# Fitting a nanobody to an aromatic site on Coemansia dihydrodipicolinate synthase

A surface rich in tyrosine and phenylalanine poses a double chemical problem. A binder has to cover the hydrophobic rings while leaving nearby hydroxyls, charges and backbone groups with suitable partners. This largely helical site on dihydrodipicolinate synthase from Coemansia is such a surface.

Target sequence, possibly a single domain: MECIYHEQRSPQIRYKSWTKRELSKYTGSDNGPILIAVKGKVYDVSLGRGFYGTGCAYNVFAGRDASRLLATQSFDDGMTEAELDAPIDSLQDLTDEDLESLDAYVGLFTVKYQCVGDLIED

Starting nanobody: QVQLQESGGGLVQAGDSLRLSCTTSGSIFSLLIVGWFRQAPGEEREFGASINSDGIRQYADSVKGRFTISRDNAKNTVYLQMNSLKAEDTAVYYCAASRTSARKRVGEYDYWGQGTQVTVSS

Structure prediction before any mutation:
């Protein structure tokens, strides 16, 4: 599917605590809201649909805890049931350099996107 | 229409550093993914690094840790800082851009610069 920039919707996402499975529903499907978790905070990235929306380059982050991918500057094959069933990634094996990169991404997301809650365990 | 102009190439010694620049014009820079590809003599063009307007970076394994991509939106410029250069980094380096749907493949990028030669002597 070719990534096509679409006019933004203005969905209302209330500030709350999110489990990984709740978050997983917000992948931008049907031009809906897009949420990404980064270092325990959940961001509404719907204004960035051209990057995170369906068929776009960074949709692999949508509806997920993207912390590890951002920290290691990596992509994977997308969300899995095993990921959703597991505890929140502890990130304990990341290097100081990876963690520094992750903190920089937290800063960028905080400036550009609305934080809509915290990522929590079930 | 997006136009790309590379600069900063040249001849250096193994172990040296070099910074390439890619200046963009003609369109809204904030929606582009900008990447650097390289082509050694007799080889196919290969992915080096990319950055989008959110600052999300991606690197080929062969350059990760040595190369850093960055952008300055005020100058419409993307930089590739190349450290610890090796003879195998010798190539023509091309700046490329896509609206939002590019990762590592040449065919995913719509706009290309003319290239700048980097030669690393041992």

Every structure and binding verdict here comes from computation rather than experiment. Residues are numbered sequentially along each chain, not by an antibody scheme. Target residues are marked as such, and all others belong to the nanobody. Each candidate is made from, and compared with, the best design so far.

## 1. I56V, S101N and R103Y

What happens when I56V in CDR2 is combined with S101N and R103Y in CDR3?

Prediction: A large loss is computed, so the starting design stays. I56 originally sits among target Y52, Y58, F61, L70 and Y105, while S101 meets target C3 and R103 lies against target A57 and F75. The candidate cannot be placed reliably. Valine may underfill the hydrophobic cluster, but the other substitutions could also be responsible.

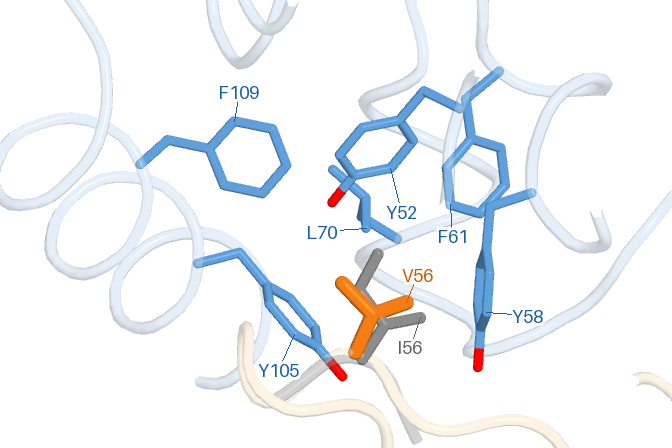
I56V among target Y52, Y58, F61, L70 and Y105, with the old side chain gray, the new one orange and target residues blue. Dashes in these pictures mark polar contacts in a single prediction; the description keeps to bonds found in a majority of the models.

## 2. N52L, D54M and S101N

How do the more hydrophobic N52L and D54M fare alongside S101N?

Prediction: They are expected to reduce affinity sharply and are dropped. N52 rests against target F51 and Y58. D54 hydrogen-bonds to target Y52 and Y113 and forms a salt bridge with target K112. Methionine cannot replace that carboxylate chemistry, a plausible reason why no dependable binding mode emerges.

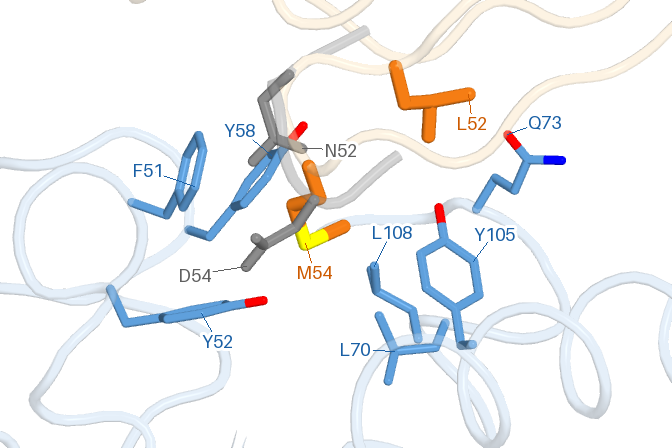
D54M and N52L beside target F51, Y52 and Y58.

## 3. N52P, I56L and T100S

What follows from N52P and I56L in CDR2, plus T100S in CDR3?

Prediction: The set is computed to be strongly unfavorable and is not kept. T100 only grazes target C3, so suspicion falls on CDR2. Proline restricts the backbone, and leucine branches differently from isoleucine within the aromatic cluster. The modelled complex is too uncertain to test either idea.

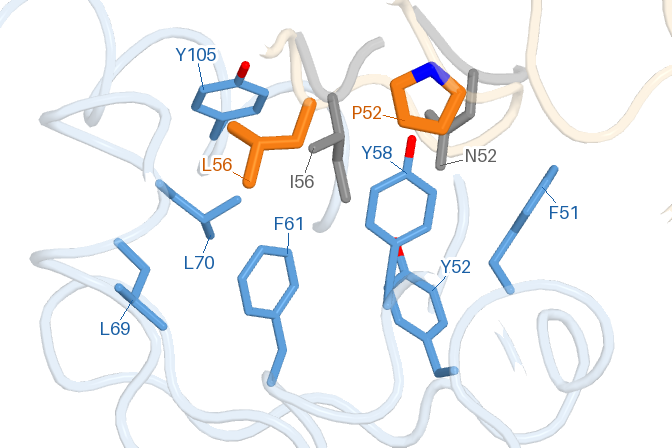
I56L and N52P overlaid on the earlier design's pose, near target F51, Y58 and L70.

## 4. D54E, Q58M and K104Y

How does the interface respond to D54E and Q58M in CDR2 with K104Y in CDR3?

Prediction: This is a large predicted gain, and it becomes the best design so far. E54 keeps the hydrogen bonds to target Y52 and Y113 and the salt bridge to target K112. Where Q58 meets only target F75, M58 also reaches target Y58, F61, Q73 and S74. K104 has no stable partner, whereas Y104 lies against target F75 and hydrogen-bonds to its backbone.

Elsewhere, N52 gains a hydrogen bond to target Y58, and framework K64 a salt bridge to target D98. Flexible methionine and aromatic tyrosine probably cover more hydrophobic surface while the polar anchor survives, though no single substitution can take the credit.

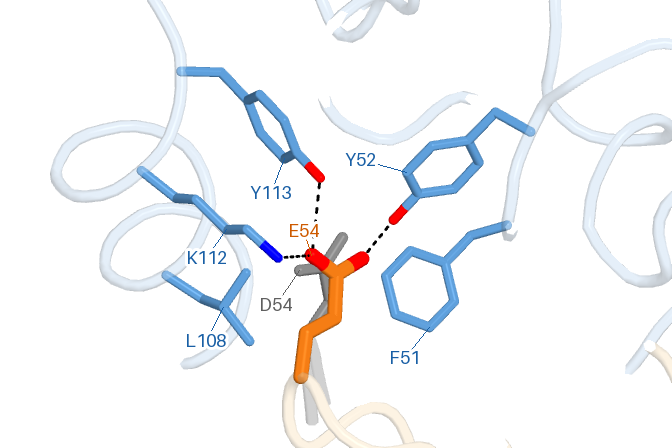
D54E with target F51, Y52, K112 and Y113.

## 5. Y59L and R103K

What is the effect of pairing Y59L in CDR2 with R103K in CDR3?

Prediction: The pair is predicted to be harmful and is set aside. L59 retains the contact and backbone hydrogen bond with target Q73, and K103 still meets target A57 and F75, so local contacts do not explain the loss. Changes at K64 may contribute: it gains a hydrogen bond to target S74 but loses target T72 and the salt bridge to target D98.

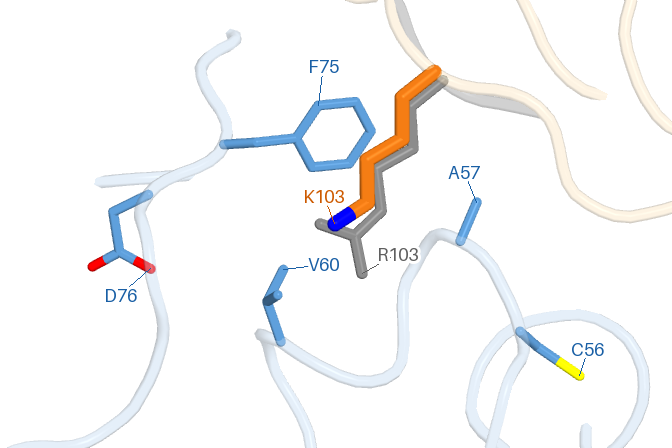
R103K near target A57, F75 and D76.

## 6. L32K, R103G and G107K

Where does L32K in CDR1 lead when joined by R103G and G107K in CDR3?

Prediction: These substitutions are expected to enhance affinity, and all are carried forward. K32 touches target F51 as leucine does, G103 barely reaches arginine's former partners, target A57 and F75, and position 107 still has no lasting contact. K64 trades its salt bridge to target D98 for a hydrogen bond to target S74. The contacts offer no clear reason for the gain, but they suggest that R103 is dispensable.

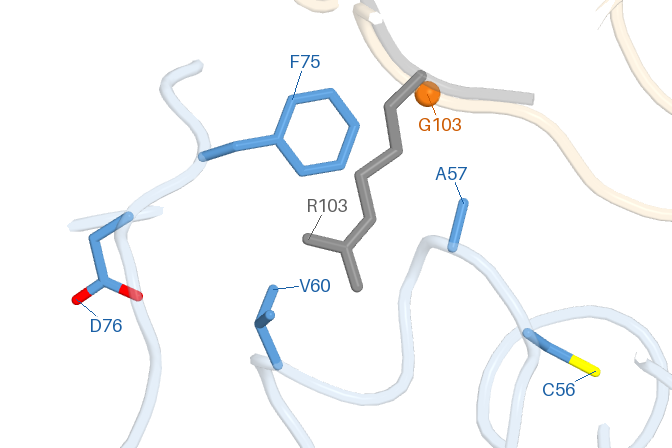
R103G beside target C56, A57 and F75.

## 7. S53D, G55L and A102V

What do the larger side chains of S53D, G55L and A102V do?

Prediction: A steep predicted loss rules them out. The original residues only brush the surface: S53 at target F51, G55 at target Y105 and L108, and A102 at target A57 and Y58. No trustworthy complex is obtained. Added bulk may crowd these margins, or CDR2 may need glycine's backbone freedom.

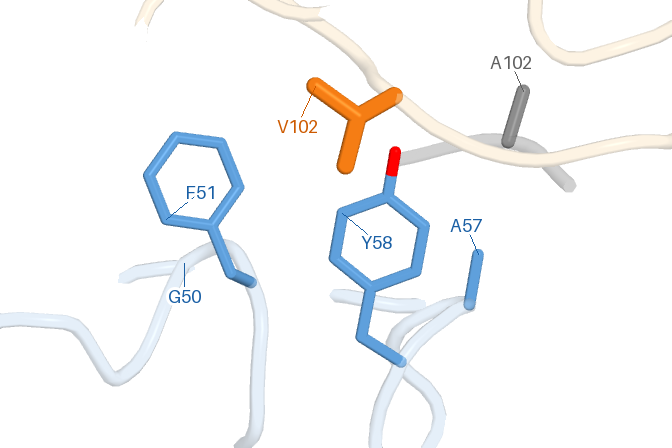
A102V near target G50, F51, A57 and Y58.

## 8. S50T, S53G and I56P

How does CDR2 take S50T, S53G and I56P together?

Prediction: The combination is computed to be highly unfavorable and is discarded. S50 and S53 make marginal contact, but I56 nestles against target Y58, L70, Y105 and F109. Proline would shrink that hydrophobic contact and constrain the backbone, making it the likeliest cause, although the candidate's placement is unresolved.

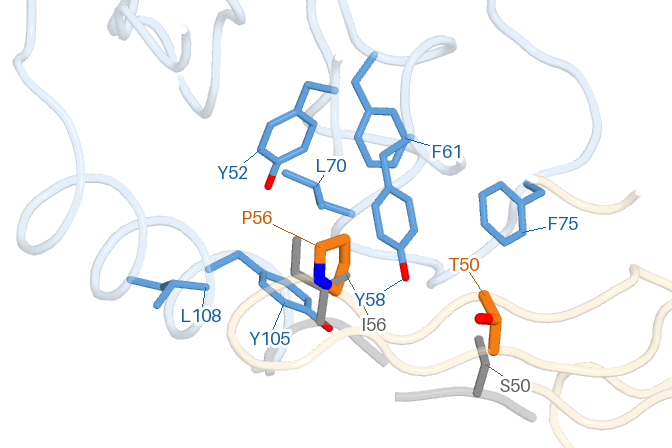
I56P and S50T among target Y58, F61, L70 and Y105.

## 9. N52R, E54D and K107G

What if N52R accompanies E54D and K107G, both returns to starting residues?

Prediction: Affinity is expected to fall greatly, so nothing is retained. Beforehand, N52 lies against target F51 and Y58, E54 holds the polar network around target K112, and K107 has no regular partner. Afterwards, no convincing arrangement is found. Since the starting design accommodates D54 and G107, the long, charged arginine is the main suspect.

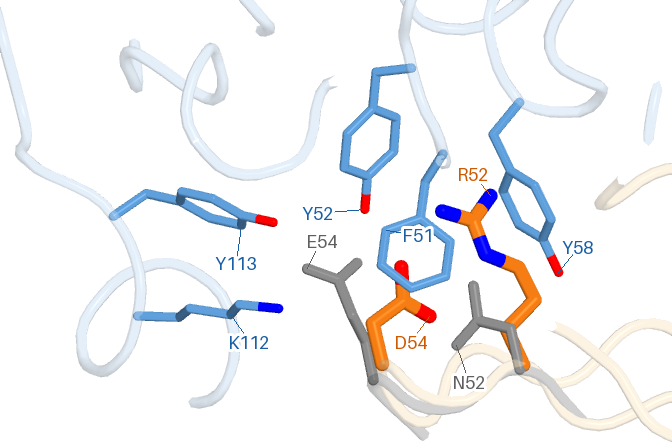
E54D and N52R superimposed on the earlier design's pose, with target F51, Y58, K112 and Y113.

## 10. N52V, G55T and R57V

What comes of the beta-branched substitutions N52V, G55T and R57V in CDR2?

Prediction: They are predicted to be very harmful and are left behind. N52 adjoins target F51 and Y58, G55 skims target Y105 and L108, and R57 has a backbone hydrogen bond with target Y105. Valine could in principle keep that bond, but branching so near the main chain may distort the loop. The new contacts cannot be assigned with confidence.

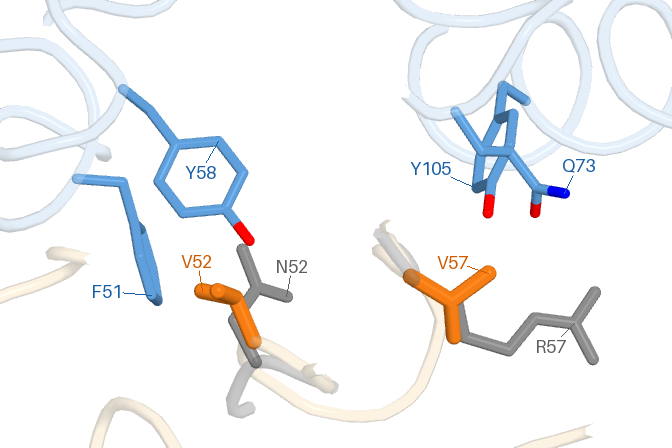
N52V and R57V laid over the earlier design's pose, near target F51, Y58, Q73 and Y105.

## 11. S101T and R105D

How do S101T and the charge reversal R105D, both in CDR3, affect the design?

Prediction: The pair is computed to be favorable and joins the best design so far. T101 preserves serine's hydrogen bond to the backbone of target A57, while its other contacts move from target C3 and C56 to target F51, A57 and Y58. The extra methyl group plausibly suits those rings.

K32 also gains target G50, and Y104 picks up its hydrogen bond to the target F75 backbone again, while K64 loses its bond to target S74. Position 105 makes no persistent contact either way, but its charge could still contribute.

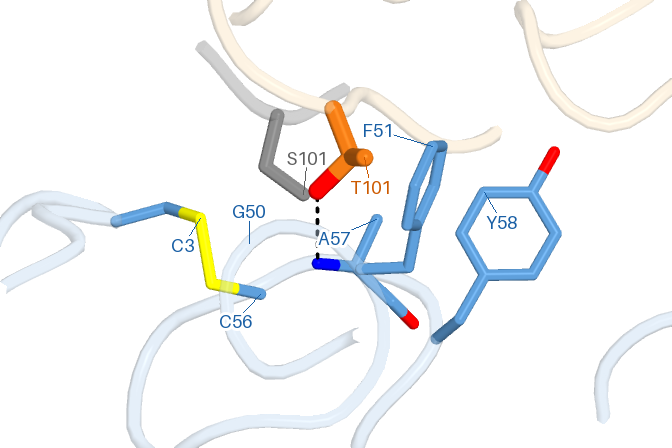
S101T with target C3, F51, C56, A57 and Y58.

## 12. Y59S, A102G and Y104F

What results from trimming side chains through Y59S, A102G and Y104F?

Prediction: The result is a large predicted loss, and the substitutions are not adopted. S59 keeps the backbone hydrogen bond with target Q73 but no longer rests against it. F104 still meets target F75 but lacks the hydroxyl to bond with its backbone. G102 retains only a faint contact with target A57, and neighboring T101 loses its close fit to target F51, A57 and Y58. These losses probably add up.

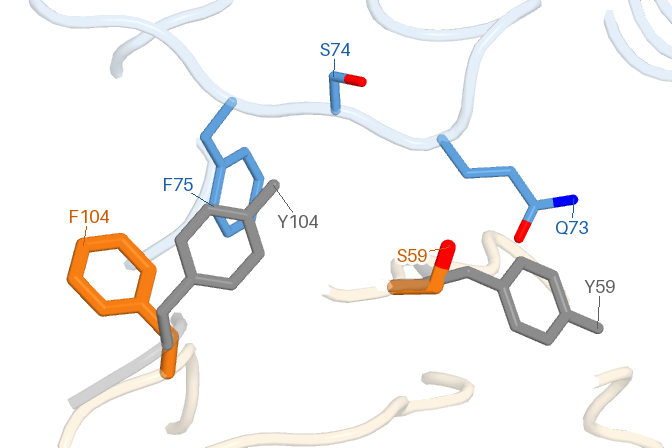
Y104F and Y59S beside target Q73, S74 and F75.

## 13. T101V, A102T and G103E

How do the consecutive CDR3 substitutions T101V, A102T and G103E turn out?

Prediction: Much lower affinity is expected, and the best design so far stands. Valine resembles threonine in shape but has no hydroxyl to offer the backbone of target A57. A102 and G103, which lightly touch target A57 and F75, both grow. Either change could matter, and no reliable geometry is available to separate them.

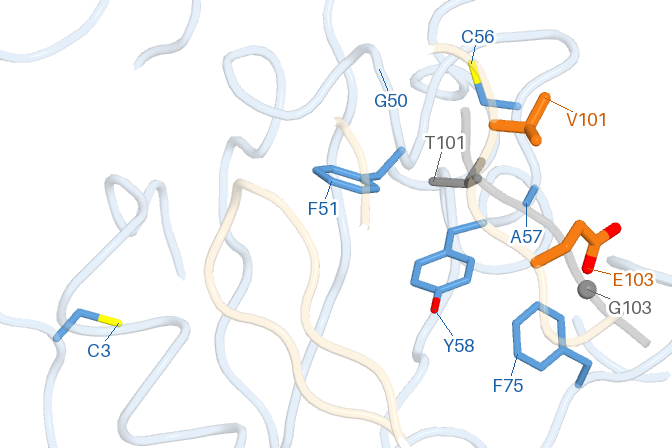
T101V and G103E near target F51, A57, Y58 and F75.

## 14. G55S, M58I and G103A

What do G55S and M58I in CDR2 bring when combined with G103A?

Prediction: A major loss is computed, so the set is dropped. I58 keeps target Q73, S74 and F75 but loses methionine's reach to target Y58 and F61, suggesting that length matters as well as hydrophobicity. S55 remains at the fringe of target Y105, and A103 settles against target F75. Elsewhere, K32 loses target G50 and E54 fits less closely against target Y52.

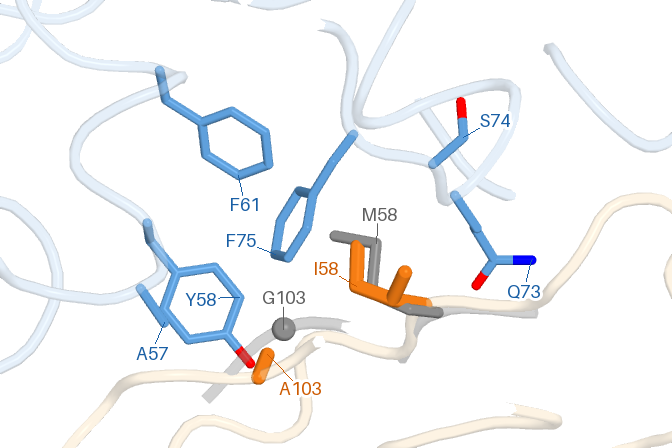
M58I and G103A with target A57, Y58, F61 and F75.

## 15. N52S and Y104I

How does N52S in CDR2 perform with Y104I in CDR3?

Prediction: The pair is expected to reduce affinity and is not kept. S52 still touches target F51 and Y58, and I104 still touches target F75, but the hydrogen bonds to target Y58 and the target F75 backbone disappear. Those missing bonds may explain the decline, along with shifts such as M58 parting from target Y58.

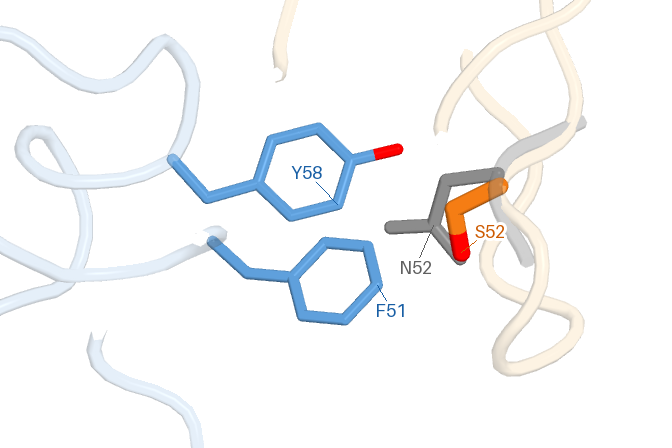
N52S beside target F51 and Y58.

## 16. K32L, E54D and Y104K

What happens when K32L, E54D and Y104K restore starting residues in each CDR?

Prediction: This is computed to be strongly unfavorable, and none is carried forward. L32 keeps target F51 but loses target G50. The shorter D54 still bonds to target K112 and Y113 but no longer to target Y52. K104 gives up tyrosine's hold on target F75, and T101 loosens against target A57 and Y58. The cost is probably shared among the loops.

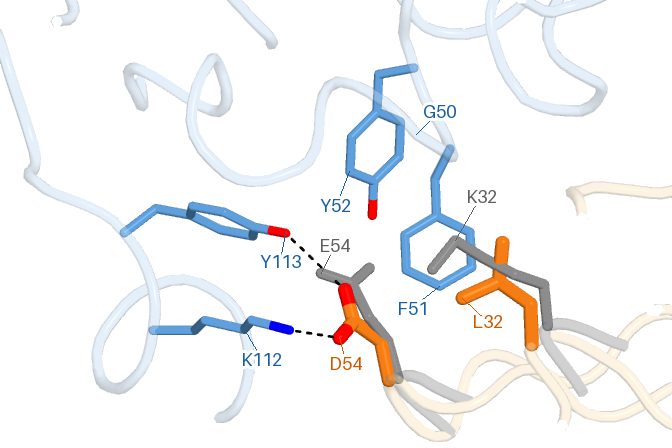
E54D and K32L with target G50, F51, Y52, K112 and Y113.

## What this target wants from a binder

Candidate 11 is the best overall, with a confidently modelled interface and a large predicted gain over the start. It carries L32K, D54E, Q58M, S101T, R103G, K104Y, R105D and G107K.

Final sequence: QVQLQESGGGLVQAGDSLRLSCTTSGSIFSLKIVGWFRQAPGEEREFGASINSEGIRMYADSVKGRFTISRDNAKNTVYLQMNSLKAEDTAVYYCAASRTTAGYDVKEYDYWGQGTQVTVSS

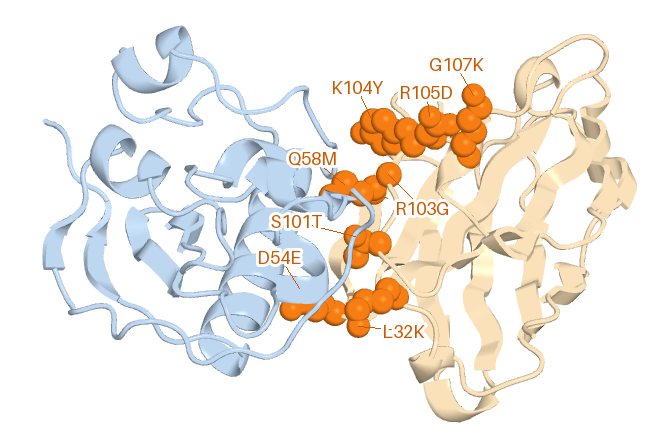
The final complex, with the target pale blue, the nanobody pale orange and side chains that differ from the start as orange spheres.

The predictions favor an interface centered on CDR2. Glutamate at 54 engages target Y52, K112 and Y113, and asparagine at 52 hydrogen-bonds to target Y58. Isoleucine at 56 and a long, flexible methionine at 58 cover the aromatic cluster, while R57 and Y59 supply backbone hydrogen bonds.

In CDR3, they favor side chains that combine nonpolar surface with a hydroxyl: threonine at 101 for target A57 and the nearby rings, and tyrosine at 104 for target F75. K32 and K64 add contacts at the edges.

Candidates are predicted to fare worse when they remove the acid at 54, replace N52 or I56, shorten M58 or Y59, enlarge G55 or A102, or lose the hydroxyl at 101 or 104. Because every candidate combines substitutions, each of these preferences remains an inference.